Biochemist: What is the starting design, and how does it sit on the target?

The target, an N-terminal domain-containing protein from Bacteroidales: METTAKKQISERQLSVIREKRNRLKEISAPFKALVKDGEINTINQGLTALYASQGHSDLKTLRQWNEAGKRVKKGEHALLLWGKPKGRKRREQPEDGREVDSLDFFPICFVFSVDQVEDRRA

The starting minibinder, 65 residues long: SEEREKMEDFINEYGSELLEKIQFEPKKYKKYFEELKKEFSKRFPTKNSDKEFQELLEEFFSNFF

Here is the predicted structure of the unmutated complex.
């Protein structure tokens, strides 16, 4: 019973990651076009500007925020950037898929803005 | 408590690693999850370590999902 429930939770988490990748691909499409046109350097540059226009600045990973003495506020949800390929996709290529037509080779990089974090308790 | 904060730090660091690993190797999710659970119980050997692990990991994932 517990093992079955744990397997269902794991599959749900993987499904949510897939949904977030699809969302990230969708919002990345105009920036991919701008990169191809030479208007911006990376897809993440466009995404960062988009999030800044929504009031989200100073994007860092959870690890980076923890190193800065901060923690993520309860109820806040990560913003999505493209991460660096690694593992079986080891290549010396640009990190956001400029040379590759498919973003399927790049993981999600989860980040939080300064507004989503708070000081850790003293 | 101070012990609870150490558990949270463990989950934040190695839960982040789990999130990254499963994106590259989703078929190995169960393996990486069980390895993380074992390491947590080893570092924090209490009778409630499995329950605390579940609770903290769910809280960790709540900021990402």
């Amino acid at each position: 019973m517990e093992t079955t429930a744990k397997k269902q939770i794991s599959e749900r988490q993987l499904s949510v990651i897939r949904e977030k990748r699809n969302r990230l691909k969708e919002i990345s499409a105009p920036f991919k076009a701008l990169v191809k046109d030479g208007e911006i350097n990376t897809i993440n540059q466009g995404l960062t500007a988009l999030y800044a226009s929504q009031g989200h600045s100073d994007l860092k990973t959870l690890r980076q925020w923890n190193e800065a003495g901060k923690r993520v506020k309860k109820g806040e949800h990560a913003l999505l950037l493209w991460g660096k390929p690694k593992g079986r996709k080891r290549r010396e290529q640009p990190e956001d898929g400029r040379e590759v037509d498919s973003l399927d080779f790049f993981p999600i990089c989860f980040v939080f803005s300064v507004d989503q974090v708070e000081d850790r308790r003293a | 408590s101070e012990e609870r904060e150490k558990m949270e730090d463990f989950i934040n660091e190695y839960g982040s690693e789990l999130l990254e690993k499963i994106q590259f190797e989703p078929k190995k999710y169960k393996k990486y999850f069980e390895e993380l659970k074992k390491e947590f119980s080893k570092r924090f050997p209490t009778k409630n370590s499995d329950k605390e692990f579940q609770e903290l990991l769910e809280e960790f994932f709540s900021n990402f999902f």

Structural biologist: Every structure and outcome here is computed, not measured. The binder has three helices. The first reaches target L14, I17 and the region from P107 to F110. The second lies along the target helix bearing K6 and S10. The third and the tail meet target Q13, L62, A78 and F112.

Biochemist: Does the candidate with Q23->E, Y29->F and F53->L bind better than the starting design?

Structural biologist: No, predicted binding declines sharply. Binder E23 keeps the hydrogen bond to target I108's backbone and adds a salt bridge with target R21. But F29, lacking a hydroxyl, loses the hydrogen bond to target Q13, along with packing on L14, which may be the cost. Position 53 makes no lasting contact.

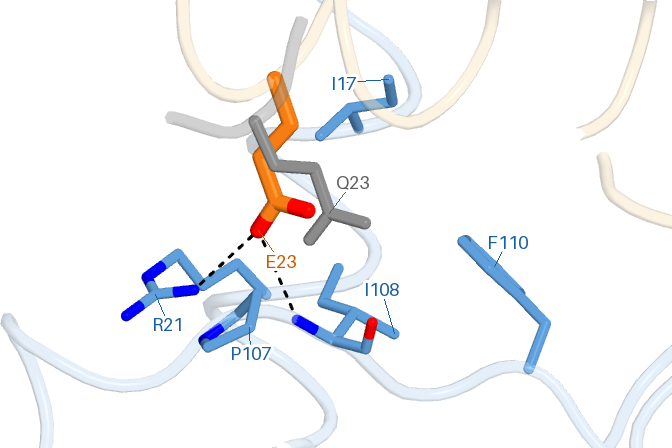
Q23->E near target I17, R21 and I108, with the old side chain gray, the new one orange and target residues blue. Dashes in these pictures mark polar contacts in a single prediction; the description keeps to bonds found in a majority of the models.

Biochemist: What do Y29->L and E58->K do to binding?

Structural biologist: They weaken it in the prediction. Leucine still packs against target S10 and L14 but cannot hydrogen-bond to Q13, again suggesting that tyrosine's hydroxyl helps. Binder position 58 loses only a glancing contact with target I9.

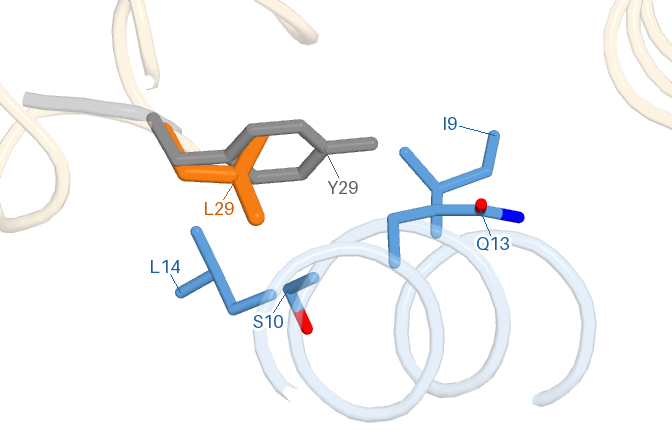
Y29->L near target S10, Q13 and L14.

Biochemist: Are L18->F and K30->F neutral?

Structural biologist: No, they are predicted to be beneficial, and this becomes the working design. Binder K30 had no stable contact, whereas F30 lies against target K6, K7 and S10, plausibly using the lysines' hydrocarbon stems. F18 stays off the target, but could share the credit.

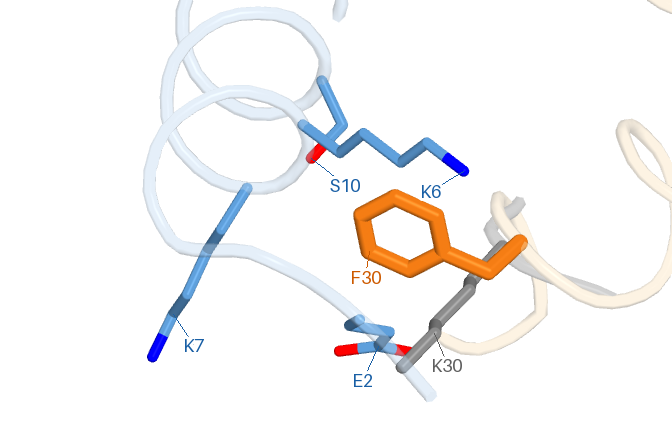
K30->F near target K6, K7 and S10.

Biochemist: Is complex formation favored or disfavored by E5->Q, E13->T and N63->S?

Structural biologist: Neither, in the model, so the working design stays. Binder S63 gives up target V72 and E76 but keeps F112 and the backbone-to-backbone hydrogen bond with A78. Q5 still rests on target R120, minus a hydrogen bond, and position 13 has no persistent contact either way.

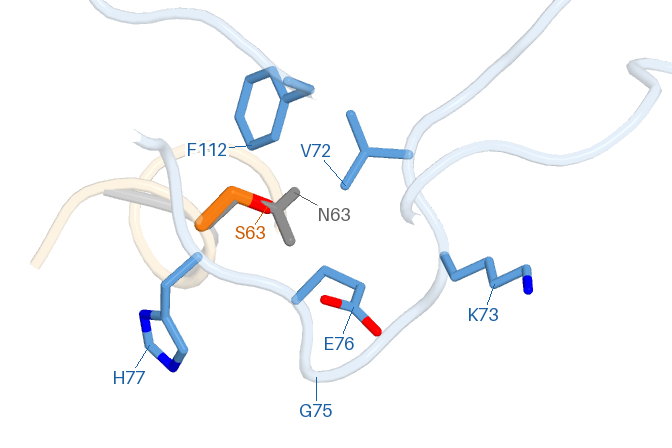
N63->S near target V72, E76 and F112.

Biochemist: Do Q23->M and P26->E improve on the working design?

Structural biologist: No, computed binding falls steeply. Methionine reaches target F110 but loses P107 and cannot hydrogen-bond to I108's backbone. Binder E26 keeps target L14 and pairs with R18, though removing proline may loosen the binder's loop.

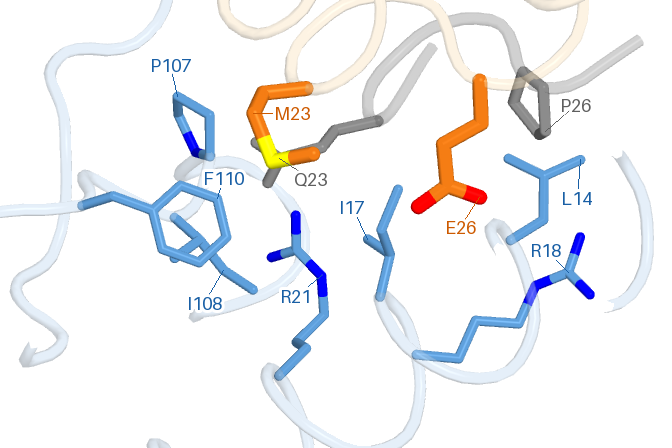
Q23->M and P26->E near target L14, R18 and I108.

Biochemist: What does Q23->M do alongside E25->F and F30->I?

Structural biologist: Predicted binding weakens greatly. The hydrogen bond to target I108 disappears again, as does binder Y29's to target Q13. F25 finds no partner, and I30 only grazes target K7 and S10. The recurring methionine is a suspect, though never tested alone.

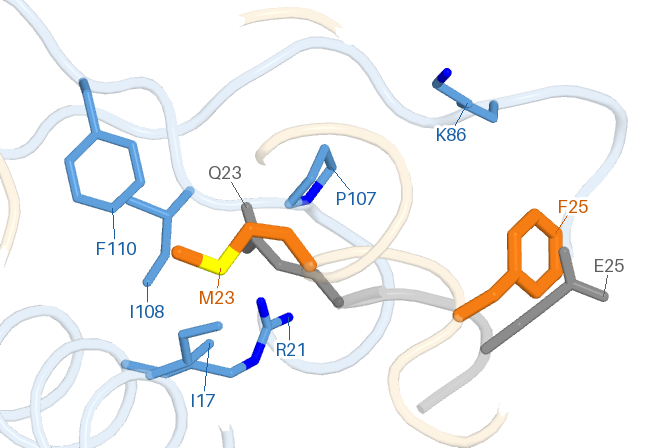
Q23->M and E25->F near target I17, K86 and I108.

Biochemist: Is the pair E34->F and F61->M neutral?

Structural biologist: No, it is predicted to be very detrimental. Binder F34 gains packing on target K6, while M61 loses the old ring's contact with target Q13. Removing an acid near that lysine may also hurt.

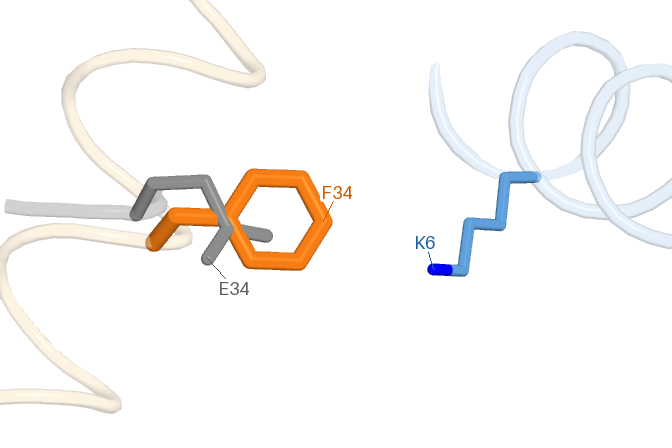
E34->F beside target K6.

Biochemist: Do N12->L and Q23->F favor the complex?

Structural biologist: They strongly disfavor it in the prediction. Binder L12 keeps target L62 but cannot hydrogen-bond to N66. F23 spreads over target I17, K20, I108 and F110, without the bond to I108's backbone. Extra hydrophobic contact seems a poor substitute for these polar links.

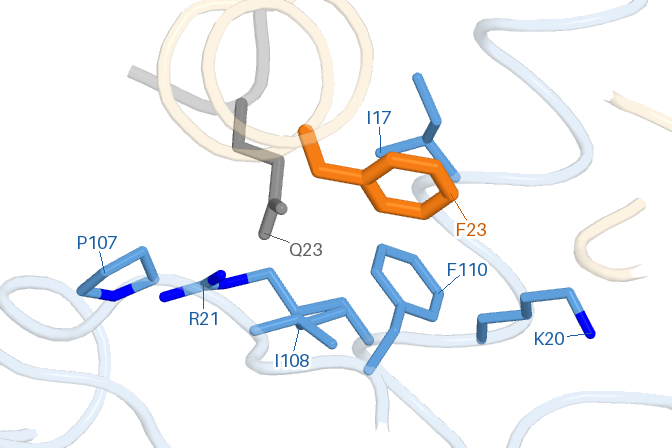
Q23->F near target I17, K20, I108 and F110.

Biochemist: Does binding improve with L19->F and P26->L?

Structural biologist: No, it is predicted to decline severely. Binder L19 rested on target F110, and P26 on target L14. This candidate has no reliable placement, so its contacts cannot explain the result.

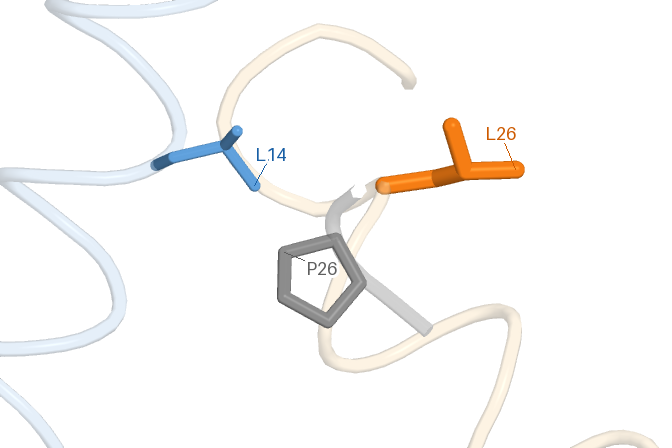
P26->L near target L14, with the candidate laid onto the working design's pose.

Biochemist: What about E20->K, F24->M and F30->L?

Structural biologist: Nothing notable; modelled binding holds steady and the working design stays. Binder K20 leaves target P107, M24 keeps P107 but loses P85 and K86, and L30 retains only target K6. These contacts appear forgiving.

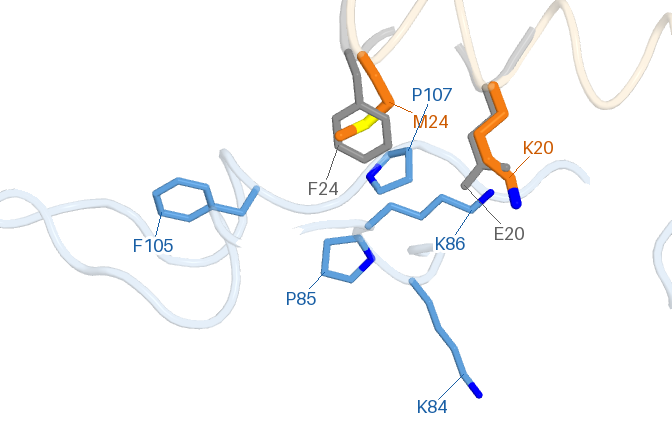
F24->M and E20->K near target P85, K86 and P107.

Biochemist: Are L19->F and I22->V neutral together?

Structural biologist: No, they are highly detrimental in the model. Binder F19 meets target Q13 instead of F110, and the shorter V22 loses target I17. The binder shifts, breaking its N63's hydrogen bonds to target E76 and A78. Perhaps the ring is too bulky for leucine's place.

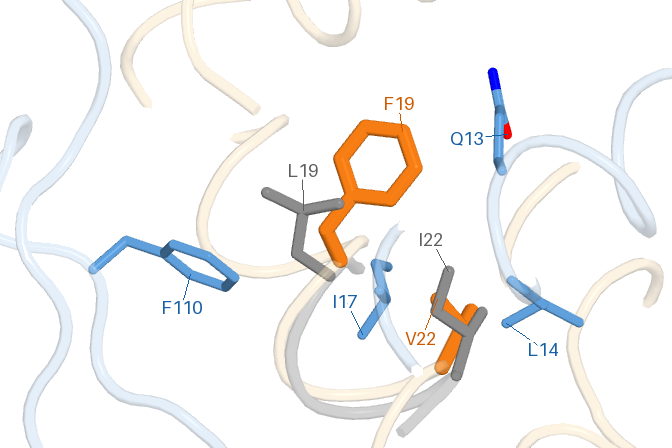
I22->V and L19->F near target Q13, L14, I17 and F110.

Biochemist: Is the complex favored by Y29->H and N63->E?

Structural biologist: It is heavily disfavored, as computed. Binder H29 keeps tyrosine's partners and adds a hydrogen bond to target S10. E63 gains a backbone hydrogen bond with target H77 but loses V72, E76, A78 and F112. An acid may be unwelcome near target E76.

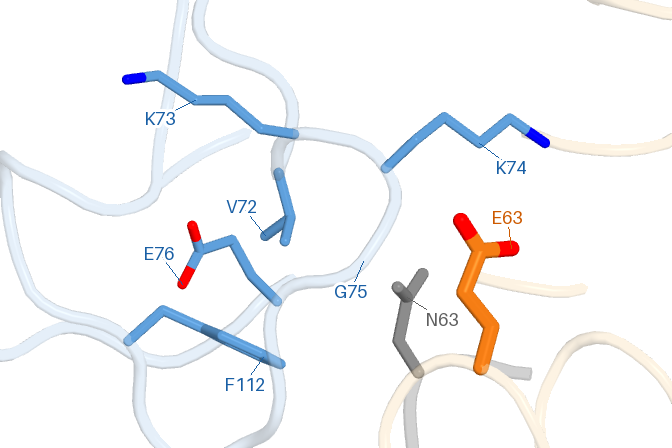
N63->E near target V72, E76 and F112.

Biochemist: Do P26->I and F65->Y improve binding?

Structural biologist: No, predicted binding drops sharply, with no dependable pose to interpret. Binder P26 touched target L14, and F65 covered target Q13, V16 and I17. Losing the proline or adding a hydroxyl at that largely hydrophobic patch could be responsible.

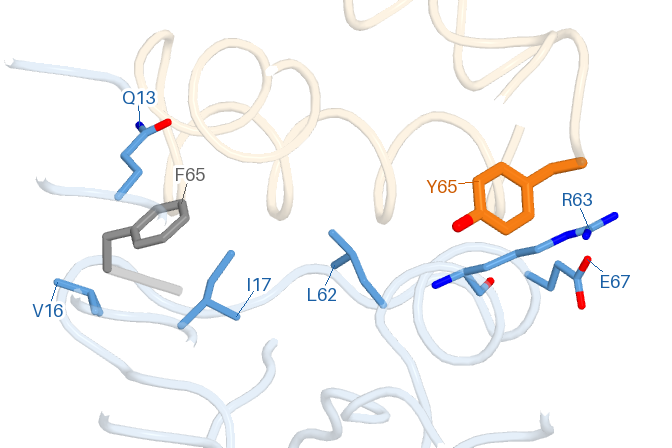
F65->Y near target Q13, V16 and I17, with the candidate laid onto the working design's pose.

Biochemist: What do E8->R and F30->A do?

Structural biologist: Predicted binding holds steady, so neither is kept. Binder R8 brings a like charge near target R71, and A30 abandons target K6, K7 and S10. That casts doubt on F30's packing as the source of the earlier gain.

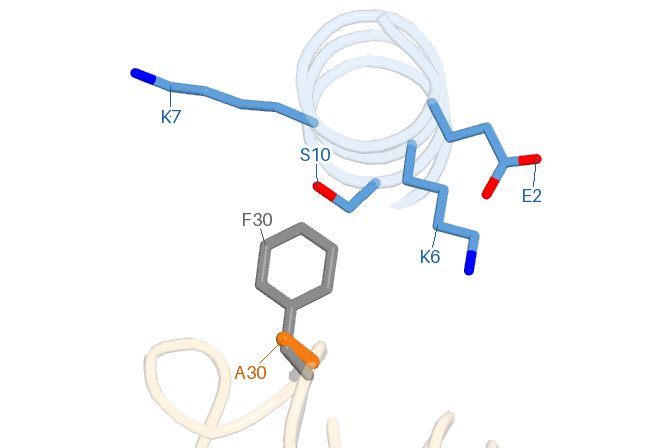
F30->A near target K6, K7 and S10.

Biochemist: Are F61->L, N63->K and F65->L neutral?

Structural biologist: No, they are predicted to be beneficial, and all enter the working design. Binder K63 keeps target V72, F112 and the A78 backbone bond. It loses the hydrogen bond to target E76, though its charge may suit that acidic neighbor. L65 covers the same patch as phenylalanine, L61 only brushes target Q13, and binder E20 pairs with target K86. No single replacement can be credited.

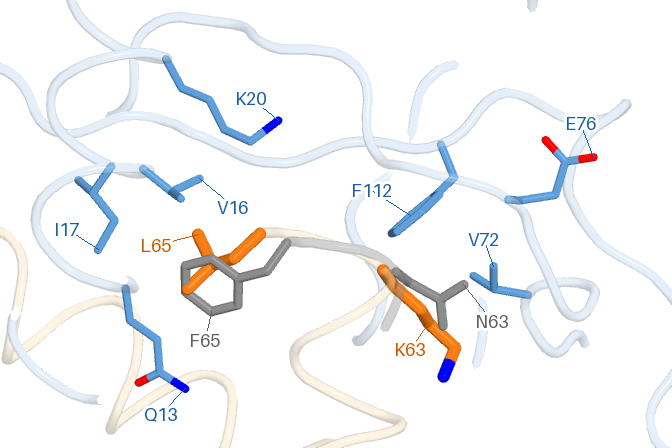
N63->K and F65->L near target V16, I17, V72, E76 and F112.

Biochemist: Do D9->F and F60->V favor or disfavor the complex?

Structural biologist: They disfavor it greatly in the model. Binder position 9 trades its salt bridge with target R120 for contact with N66, and the small V60 hardly reaches target L62. Either loss could matter.

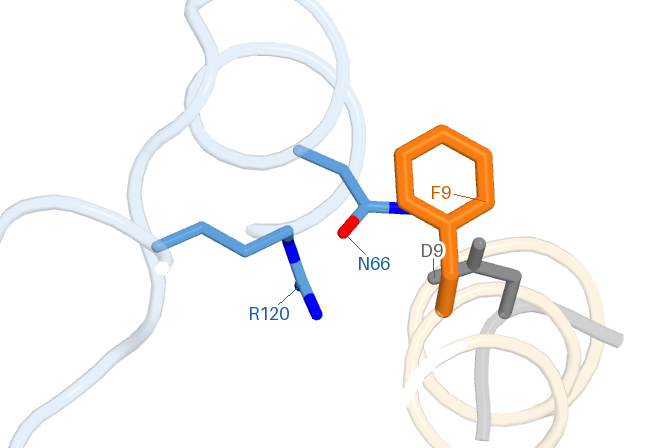
D9->F near target N66 and R120.

Biochemist: Is binding better with F60->I and L61->F?

Structural biologist: No, it is predicted to be much worse. Binder I60 still touches target L62, and F61 regains target Q13, but the binder's L19 loses target F110 and its E20 loses target K86. Since F61 served in earlier working designs, losing the ring at 60 seems the likelier cause.

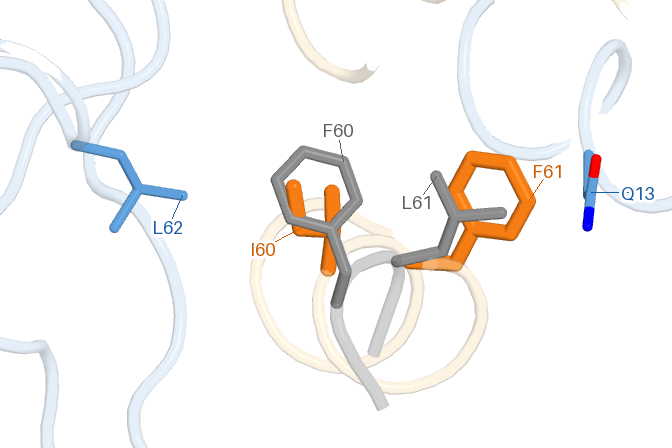
F60->I and L61->F near target Q13 and L62.

Biochemist: What do E5->D, E20->V and F64->M do?

Structural biologist: Computed binding is on a par, and they are not kept. Binder D5 forms salt bridges with target R71 and R120, while V20 exchanges the bridge to target K86 for packing on P107. M64 keeps target L62, F110 and F112 but loses A78. Gains and losses may cancel.

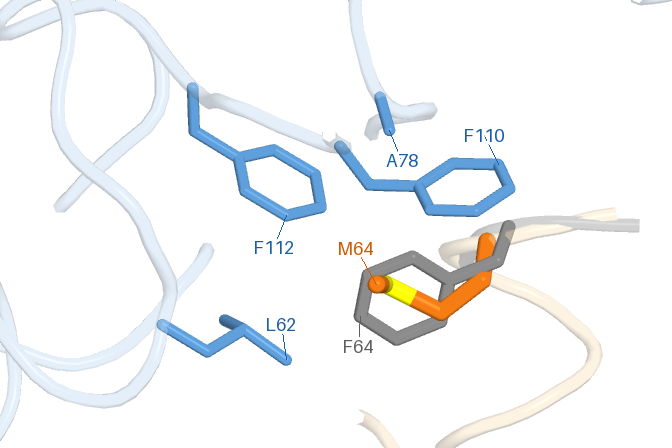
F64->M near target L62, A78, F110 and F112.

Biochemist: Which design is best overall?

Structural biologist: The one carrying L18->F, K30->F, F61->L, N63->K and F65->L. It has a confidently modelled interface and is predicted to bind far better than the start.

Its sequence: SEEREKMEDFINEYGSEFLEKIQFEPKKYFKYFEELKKEFSKRFPTKNSDKEFQELLEEFLSKFL

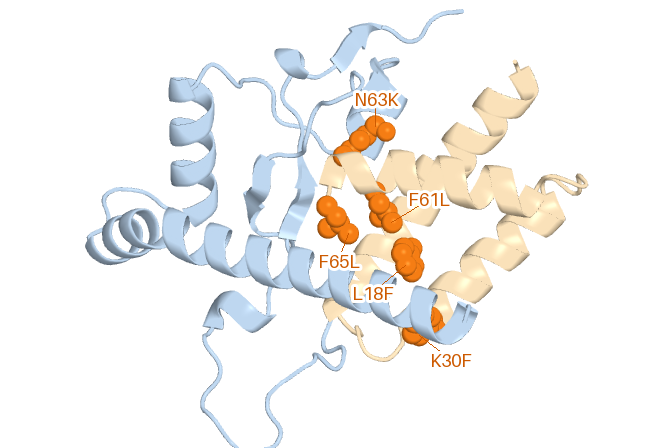
The final complex, with the target pale blue, the binder pale orange and side chains that differ from the start as orange spheres.

Biochemist: So what does this target want from a binder?

Structural biologist: The predictions favor hydrophobic packing anchored by polar links, although replacements came in groups, so each assignment is an inference. Binder L19 and I22 suit target F110, L14 and I17, with P26 in the adjoining loop. Q23 supplies an amide for target I108's backbone, Y29 a hydroxyl for target Q13, and D9 an acid for target R120.

At the binder's end, they favor a ring at 60 against target L62, a large hydrophobic side chain at 64 against target F110 and F112, and leucine at 65 over target V16 and I17. Position 63 accepts lysine, asparagine or serine, each preserving the backbone bond to target A78. Binder positions 20, 24 and 30 look tolerant.

The predictions argue against replacing binder Q23, Y29 or P26, enlarging L19, shrinking F60 or putting an acid at 63. Added hydrophobic contact at the expense of a hydrogen bond is not expected to pay.